Substitutions in a minibinder against ribonuclease P protein component 2

The target was ribonuclease P protein component 2 from Altarchaeum.

Target sequence: MKLPPGIRERKRYIIFKVISELNCNKKFSKEEILRGCLYTVHSFLGDREMSDANIYLTDWNQDFGIGILKTSHKTKDSVIVALSLLSSINRKEISVIPLNTTGTIKKAKEISRIAITDIKPQKPKAKFNISENDF

Starting binder sequence: EEEEEEEEEEEELFEEAIRLARLLRRAPKTASRFIFEMPFKPNDDKEYIKFMRLLRKLIRKAA

Nothing here was measured: the structures and the outcomes alike were computed predictions.

Trial 1. F36M+D45E+I49F was expected to enhance affinity over the starting design. On the binder's third helix, F49 kept the isoleucine's contacts with target I19, S20 and E21 and also reached E93, I94 and S95. The longer acid, E45, formed a salt bridge with target K17 and added packing against I97. On the second helix, M36 gave up target L99 and T101. Better coverage of the target's strands probably helped, although no substitution was tested alone. All three were carried forward.

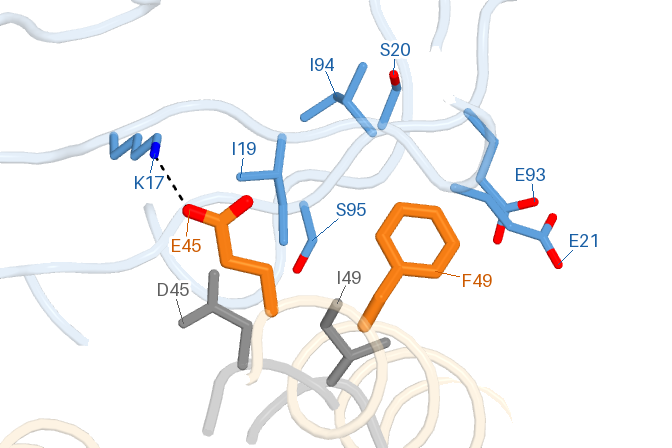
I49F and D45E near target K17, I19, E21 and E93, with old side chains in gray, new ones in orange and target residues in blue. In every panel, a dashed line is a polar contact in that particular model; some don't hold up in repeat predictions, and the text doesn't count them.

Trial 2. With E9L+P42L, predicted binding was stronger, and this variant became the running best. Neither binder position, 9 in the first helix or 42 in a loop, had a steady contact with the target before or after. The binder shifted on the target, but the contacts did not explain the gain.

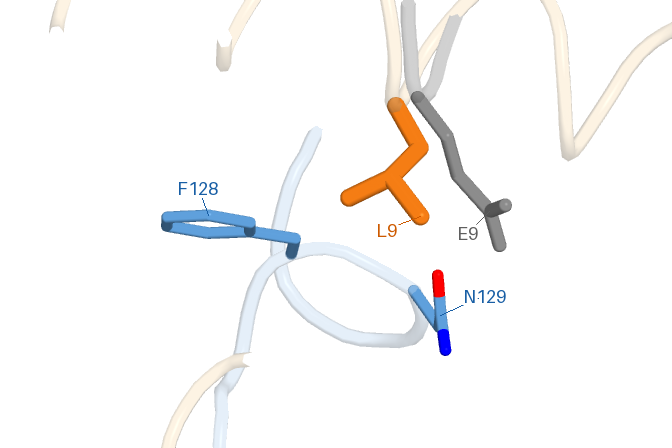
E9L with target F128 and N129, the old binder laid onto the new pose.

Trial 3. L24K+R25K was far inferior by the score. In the first helix, L24 had rested against target F44, V81 and L85, whereas lysine kept only F44. Binder K25 still touched F44 but lacked the arginine's hydrogen bond to its backbone. Placing a charge beside this nonpolar patch, losing that bond, or both could have been responsible.

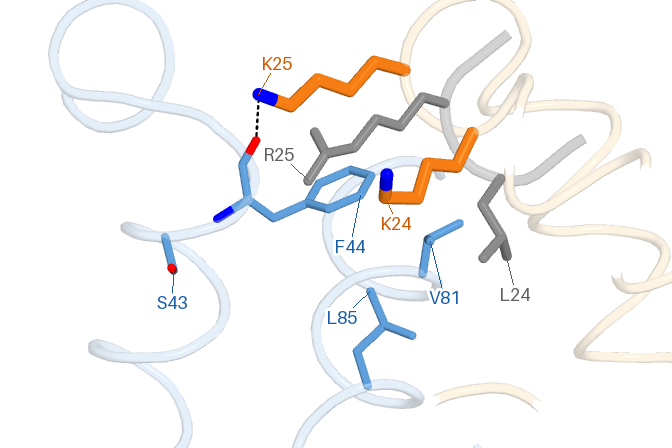
L24K and R25K beside target S43, F44, V81 and L85.

Trial 4. L9K+L13I left predicted binding about the same. Both first-helix positions remained without lasting contact with the target, and the running best was retained.

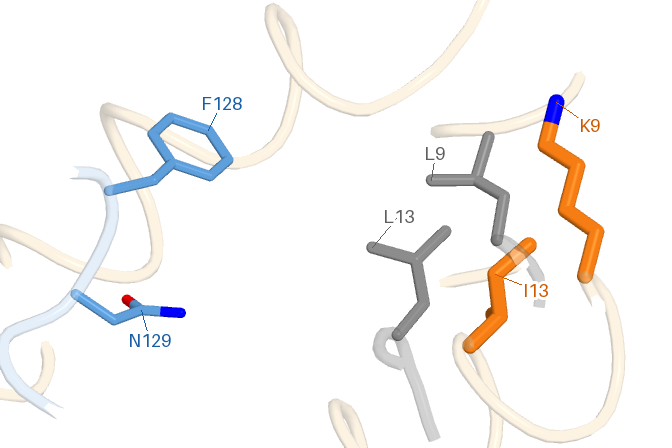
L9K and L13I, shown with target F128 and N129.

Trial 5. L24V+T30K was superior by the score and became the running best. The smaller V24 kept target V81 while letting go of F44 and L85, and position 30, on the binder's second helix, made no steady contact in either form. The contacts offered no clear reason for the gain, but they suggested that a compact nonpolar residue was enough at position 24.

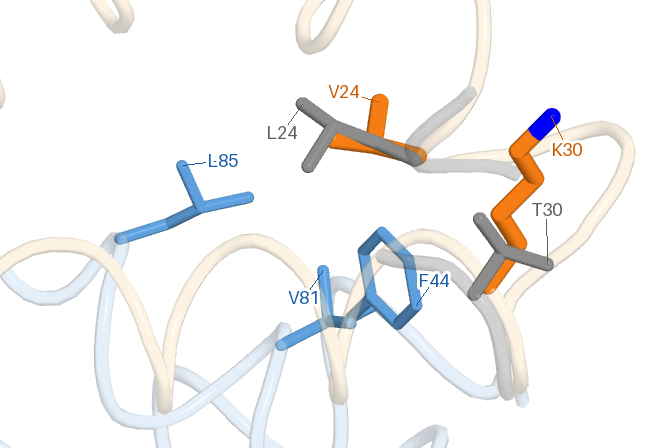
L24V and T30K with target F44, V81 and L85.

Trial 6. S32T+E47N+M52G was expected to reduce affinity greatly. Binder T32 preserved the serine's contacts with target D77 and I80 and added a hydrogen bond to the D77 backbone, while binder position 47 stayed out of the interface. G52 lost the methionine's packing against target S84, and binder M36, E45 and Y48 also lost some packing. Glycine leaves a gap and tends to destabilize helices, which made it the likeliest cause.

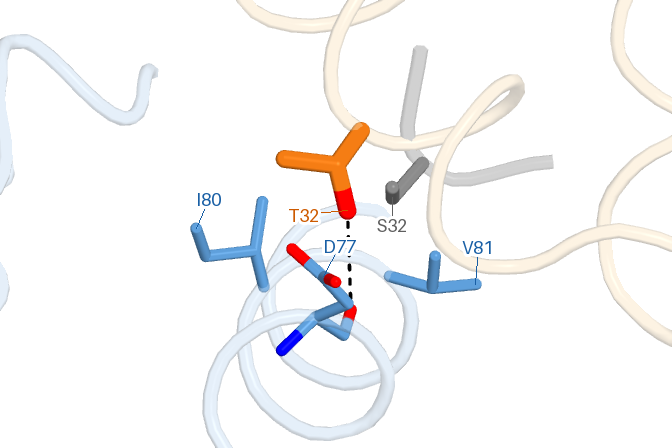
S32T beside target D77, I80 and V81.

Trial 7. Y48Q+A62L gave weaker predicted binding. From the third helix, Y48 had lain against target V96 and I97 and hydrogen-bonded to the V96 backbone. Glutamine only grazed target I19 and I97, and the pose moved. Since binder position 62 made no steady contact, losing the aromatic side chain along this strand was the more plausible explanation.

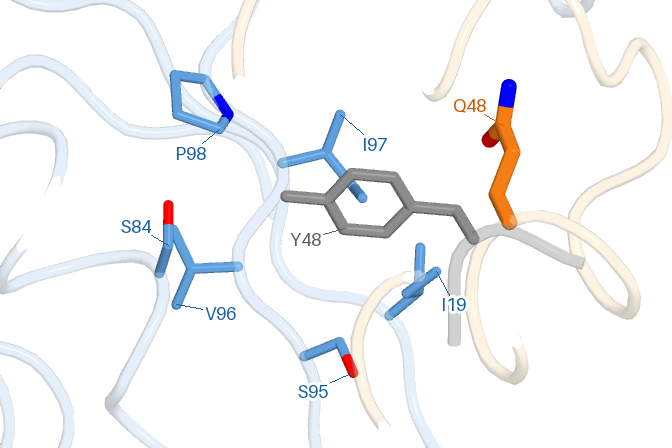
Y48Q near target I19, S95, V96 and I97.

Trial 8. A31I+R56K was inferior by the score. The bulkier I31 settled against target V81, but binder V24 and I35 lost their contacts there, which suggested crowding. Binder K56 kept target L85 and S87 while trading the salt bridge with E93 for hydrogen bonds to the backbone of L86 and I94. Either change could have carried the cost.

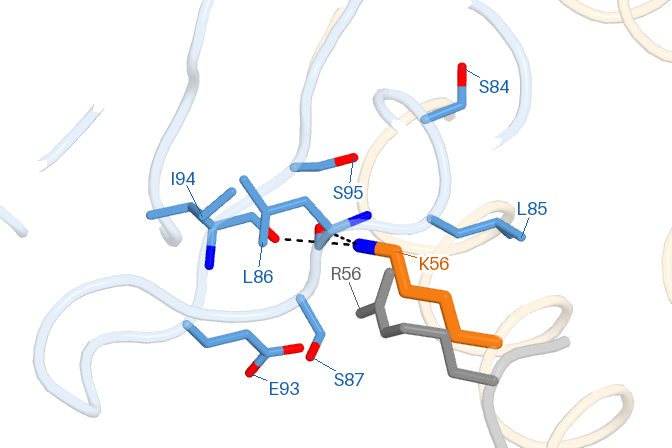
R56K among target L85, L86, S87, E93 and I94.

Trial 9. For V24M+R25L, predicted binding was weaker. Binder M24 contacted target L85 in place of V81, and L25 lost both the packing and the backbone hydrogen bond at target F44. The pose shifted, and binder L55 and I59 came away from L85. Arginine may have helped to anchor the first helix, a job for which leucine has no side-chain donor.

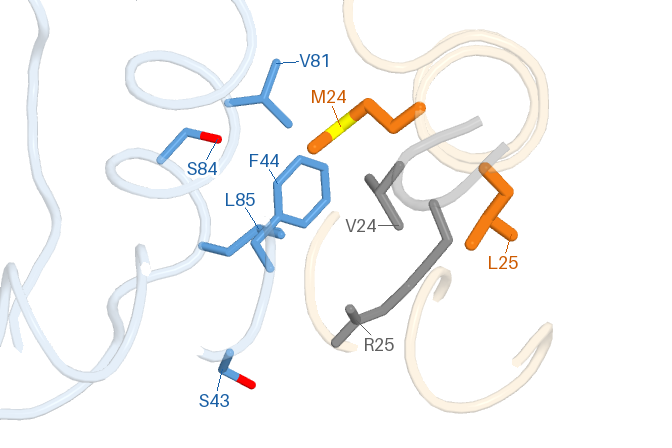
V24M and R25L near target F44, V81 and L85.

Trial 10. K29N+I59V was about level by the score and was not kept. Binder N29 only brushed target D77, where lysine had packed, and V59 still reached target L85. Shorter side chains seemed tolerable at these two positions.

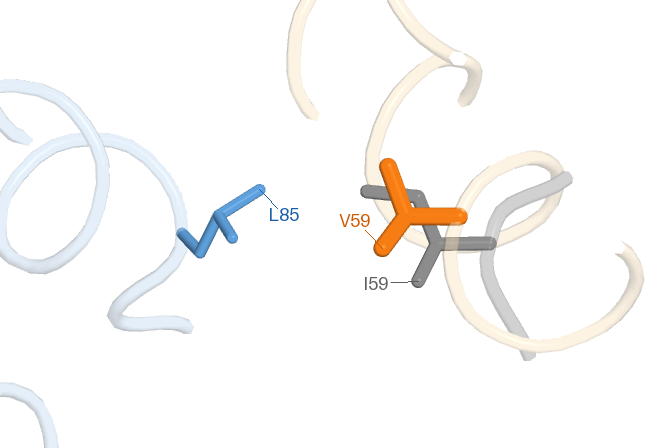
I59V beside target L85.

Trial 11. R22K+K57E+I59V was expected to leave affinity essentially unchanged, so the running best stood. Binder positions 22 and 57 had no steady contacts before or after. This time V59 scarcely reached target L85, suggesting that close packing there mattered little, although a new hydrogen bond from binder R56 to target S95 may have compensated.

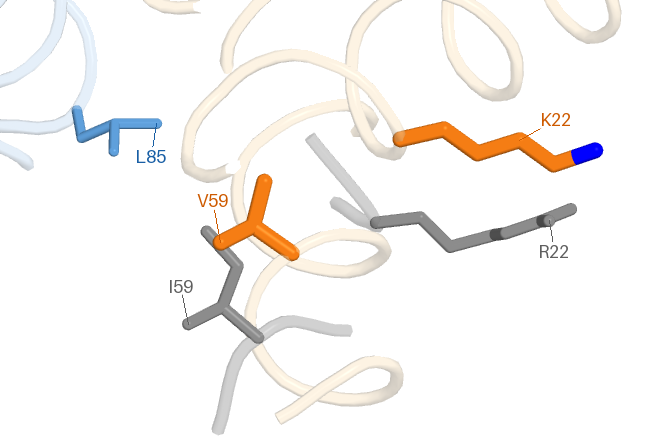
I59V and R22K, shown with target L85.

Trial 12. Y48F+R56Q was expected to reduce affinity. Without the hydroxyl, binder F48 stayed on target I97 but lost the hydrogen bond and packing at V96. Neutral Q56 bonded to the backbone of target L85 but gave up S87 and the salt bridge with E93. Binder R53 also lost its bridge to target E21. These polar losses probably mattered, though their shares could not be separated.

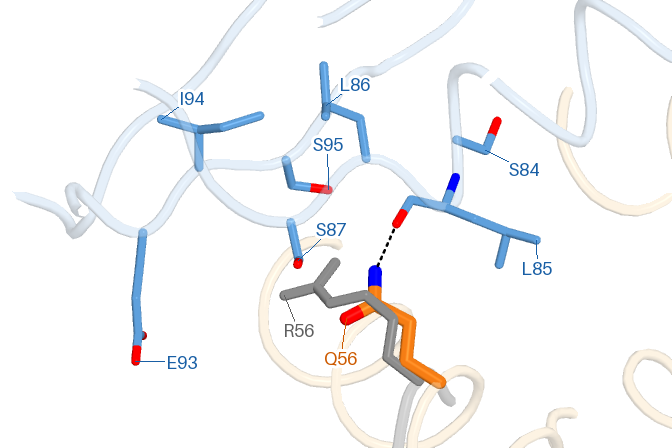
R56Q near target L85, S87 and E93.

Trial 13. Y48M+R53L made predicted binding much weaker. Binder M48 held target I97 but not V96. R53 had paired with target E21 and E93, whereas leucine merely lay against E93, and the bridge from binder R56 to E93 disappeared too. Leaving these acidic loop residues without their positive partners likely compounded the loss of the tyrosine.

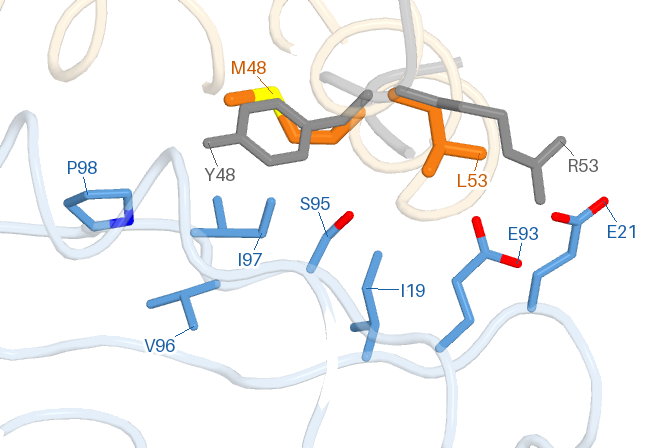
Y48M and R53L with target E21, E93, V96 and I97.

Trial 14. S32T+M52G was far inferior by the score, so the drop seen in trial 6 did not require E47N. Binder T32 again hydrogen-bonded to target D77, while G52 had no steady contact. The pose moved, and binder R25 lost its bond to target F44. Glycine remained the main suspect, but the threonine was never tested apart from it.

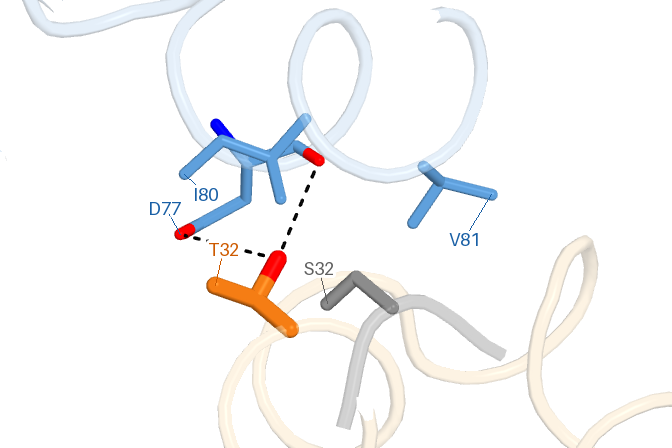
S32T with target D77, I80 and V81.

Trial 15. M36K+M52A was expected to reduce affinity sharply. Binder K36 kept target I80, lost P98 and N100, and brought a positive charge close to target K76. The short A52 no longer reached target S84, and binder Y48 came off target V96. Both charge repulsion and the missing methionine bulk were plausible causes.

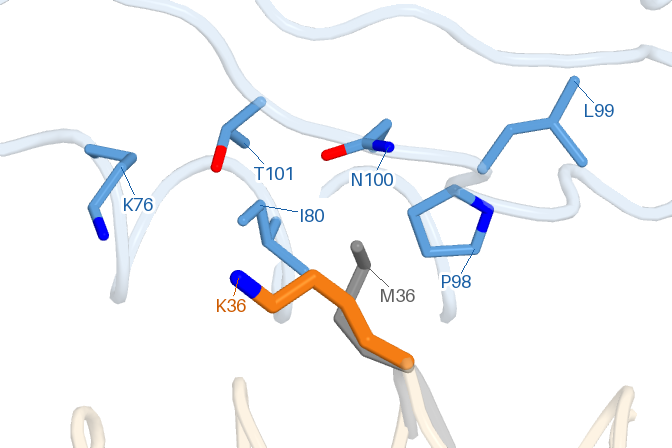
M36K near target K76, I80, P98 and N100.

Trial 16. With Y48M+M52Q+I59M, predicted binding was weaker. Binder M48 again lost target V96, and M59 only skimmed target L85. Q52 exchanged packing against target S84 for hydrogen bonds to S95 and the V96 backbone. Those new bonds apparently did not make up for the contacts surrendered.

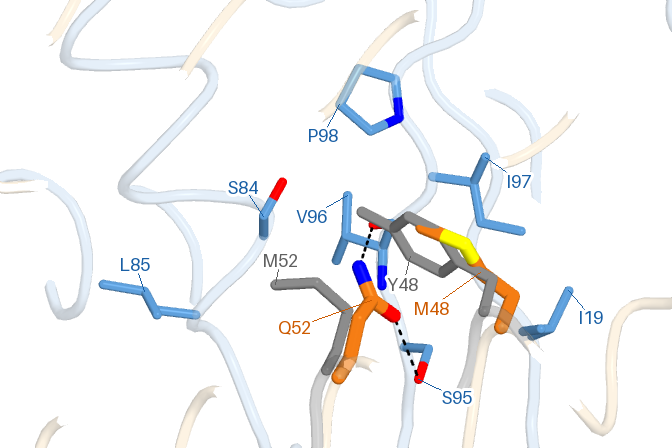
Y48M and M52Q beside target S84, S95, V96 and I97.

Trial 17. E45I+L55F+R56K made little difference to predicted binding and was not carried forward. Binder I45 kept target I19 but lost the K17 salt bridge, F55 stayed against target L85, and K56 again swapped its E93 bridge for bonds to the target backbone. The pose shifted, with binder Y48 leaving target V96 and gaining I19. New contacts may have balanced the losses, and the result hinted that A31I had contributed to the drop in trial 8.

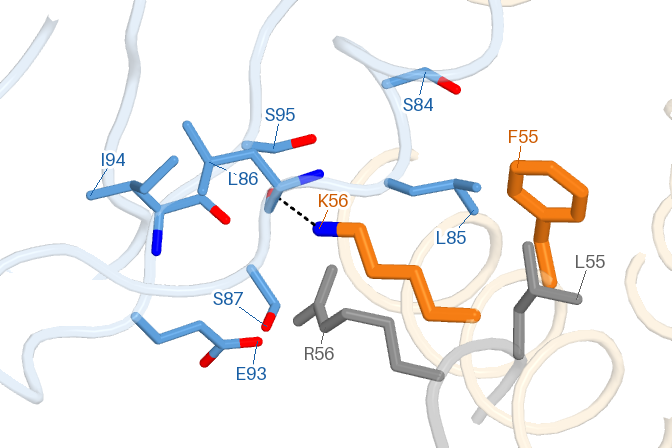
R56K and L55F near target L85, L86, E93 and I94.

Trial 18. P28H+F49N was far inferior by the score. The binder could not be placed reliably on the target, so its new contacts were unknown. Previously, P28 had sat lightly by target D77, S78 and V81, while F49 had spanned target I19 to E21 and E93 to S95. Removing that broad aromatic surface, or fitting histidine into the proline's place, might have disrupted the interface.

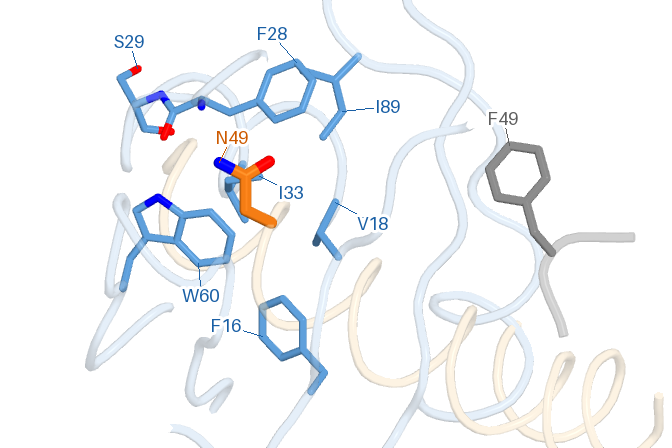
F49N in the variant laid onto the earlier design's pose, with target F16, V18, F28, W60 and I89.

Trial 19. I35V+R53H+I59M was expected to reduce affinity. Binder V35 kept target S84 and P98 but fell short of V81, while M59 maintained contact with target L85. Histidine, shorter than arginine and mostly neutral, lost the bridges to target E21 and E93, and binder R56 lost its own to E93. As in trial 13, disrupted charge pairing was a likely contributor.

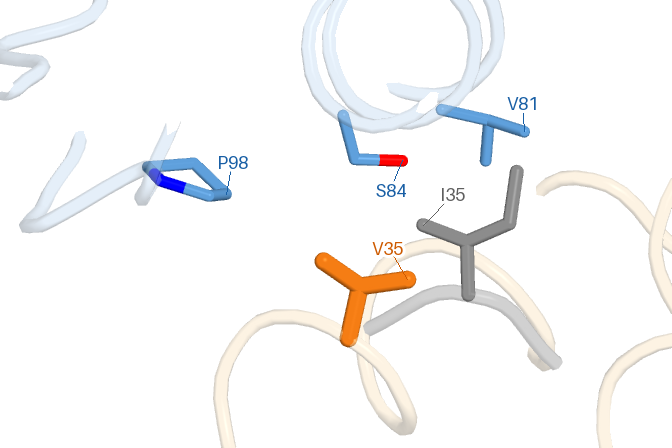
I35V beside target V81, S84 and P98.

The overall best was the design from trial 5, carrying E9L+L24V+T30K+F36M+P42L+D45E+I49F. Its predicted binding was much stronger than that of the starting design, and its interface was modelled with confidence.

Final binder sequence: EEEEEEEELEEELFEEAIRLARLVRRAPKKASRFIMEMPFKLNDEKEYFKFMRLLRKLIRKAA

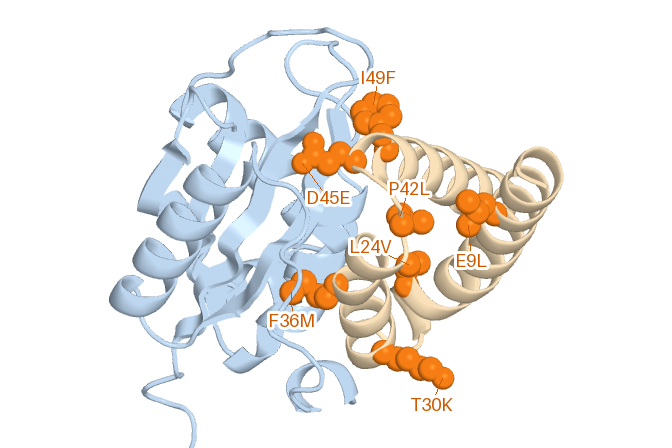
The whole final complex, with the target in pale blue, the binder in pale orange and side chains that differ from the start as orange spheres.

So what did this target want from a binder? Along its strands and nearby loops, the predictions favored a third helix with aromatic residues at 48 and 49: tyrosine to bond to the backbone of target V96, and phenylalanine to span the surface from target I19 to S95. They also favored methionine at binder position 52, against target S84, and arginines at 53 and 56, facing the acidic patch of target E21 and E93. Binder E45 paired with target K17, although both E45 and R56 could be replaced in one combination without a predicted cost.

Over the target's helices, the predictions favored nonpolar binder side chains of moderate size, V24, I35 and M36, around target I80, V81 and S84, with binder R25 and S32 hydrogen-bonding to target F44 and D77, respectively. Nonpolar residues at binder positions 55 and 59 covered target L85 with some freedom in size. The predictions disfavored variants with lysine at binder position 24 or 36, glycine or alanine at 52, no arginine at 25 or 53, or the aromatics at 48 and 49 replaced. Because every trial combined substitutions, each of these single-position preferences remained an inference.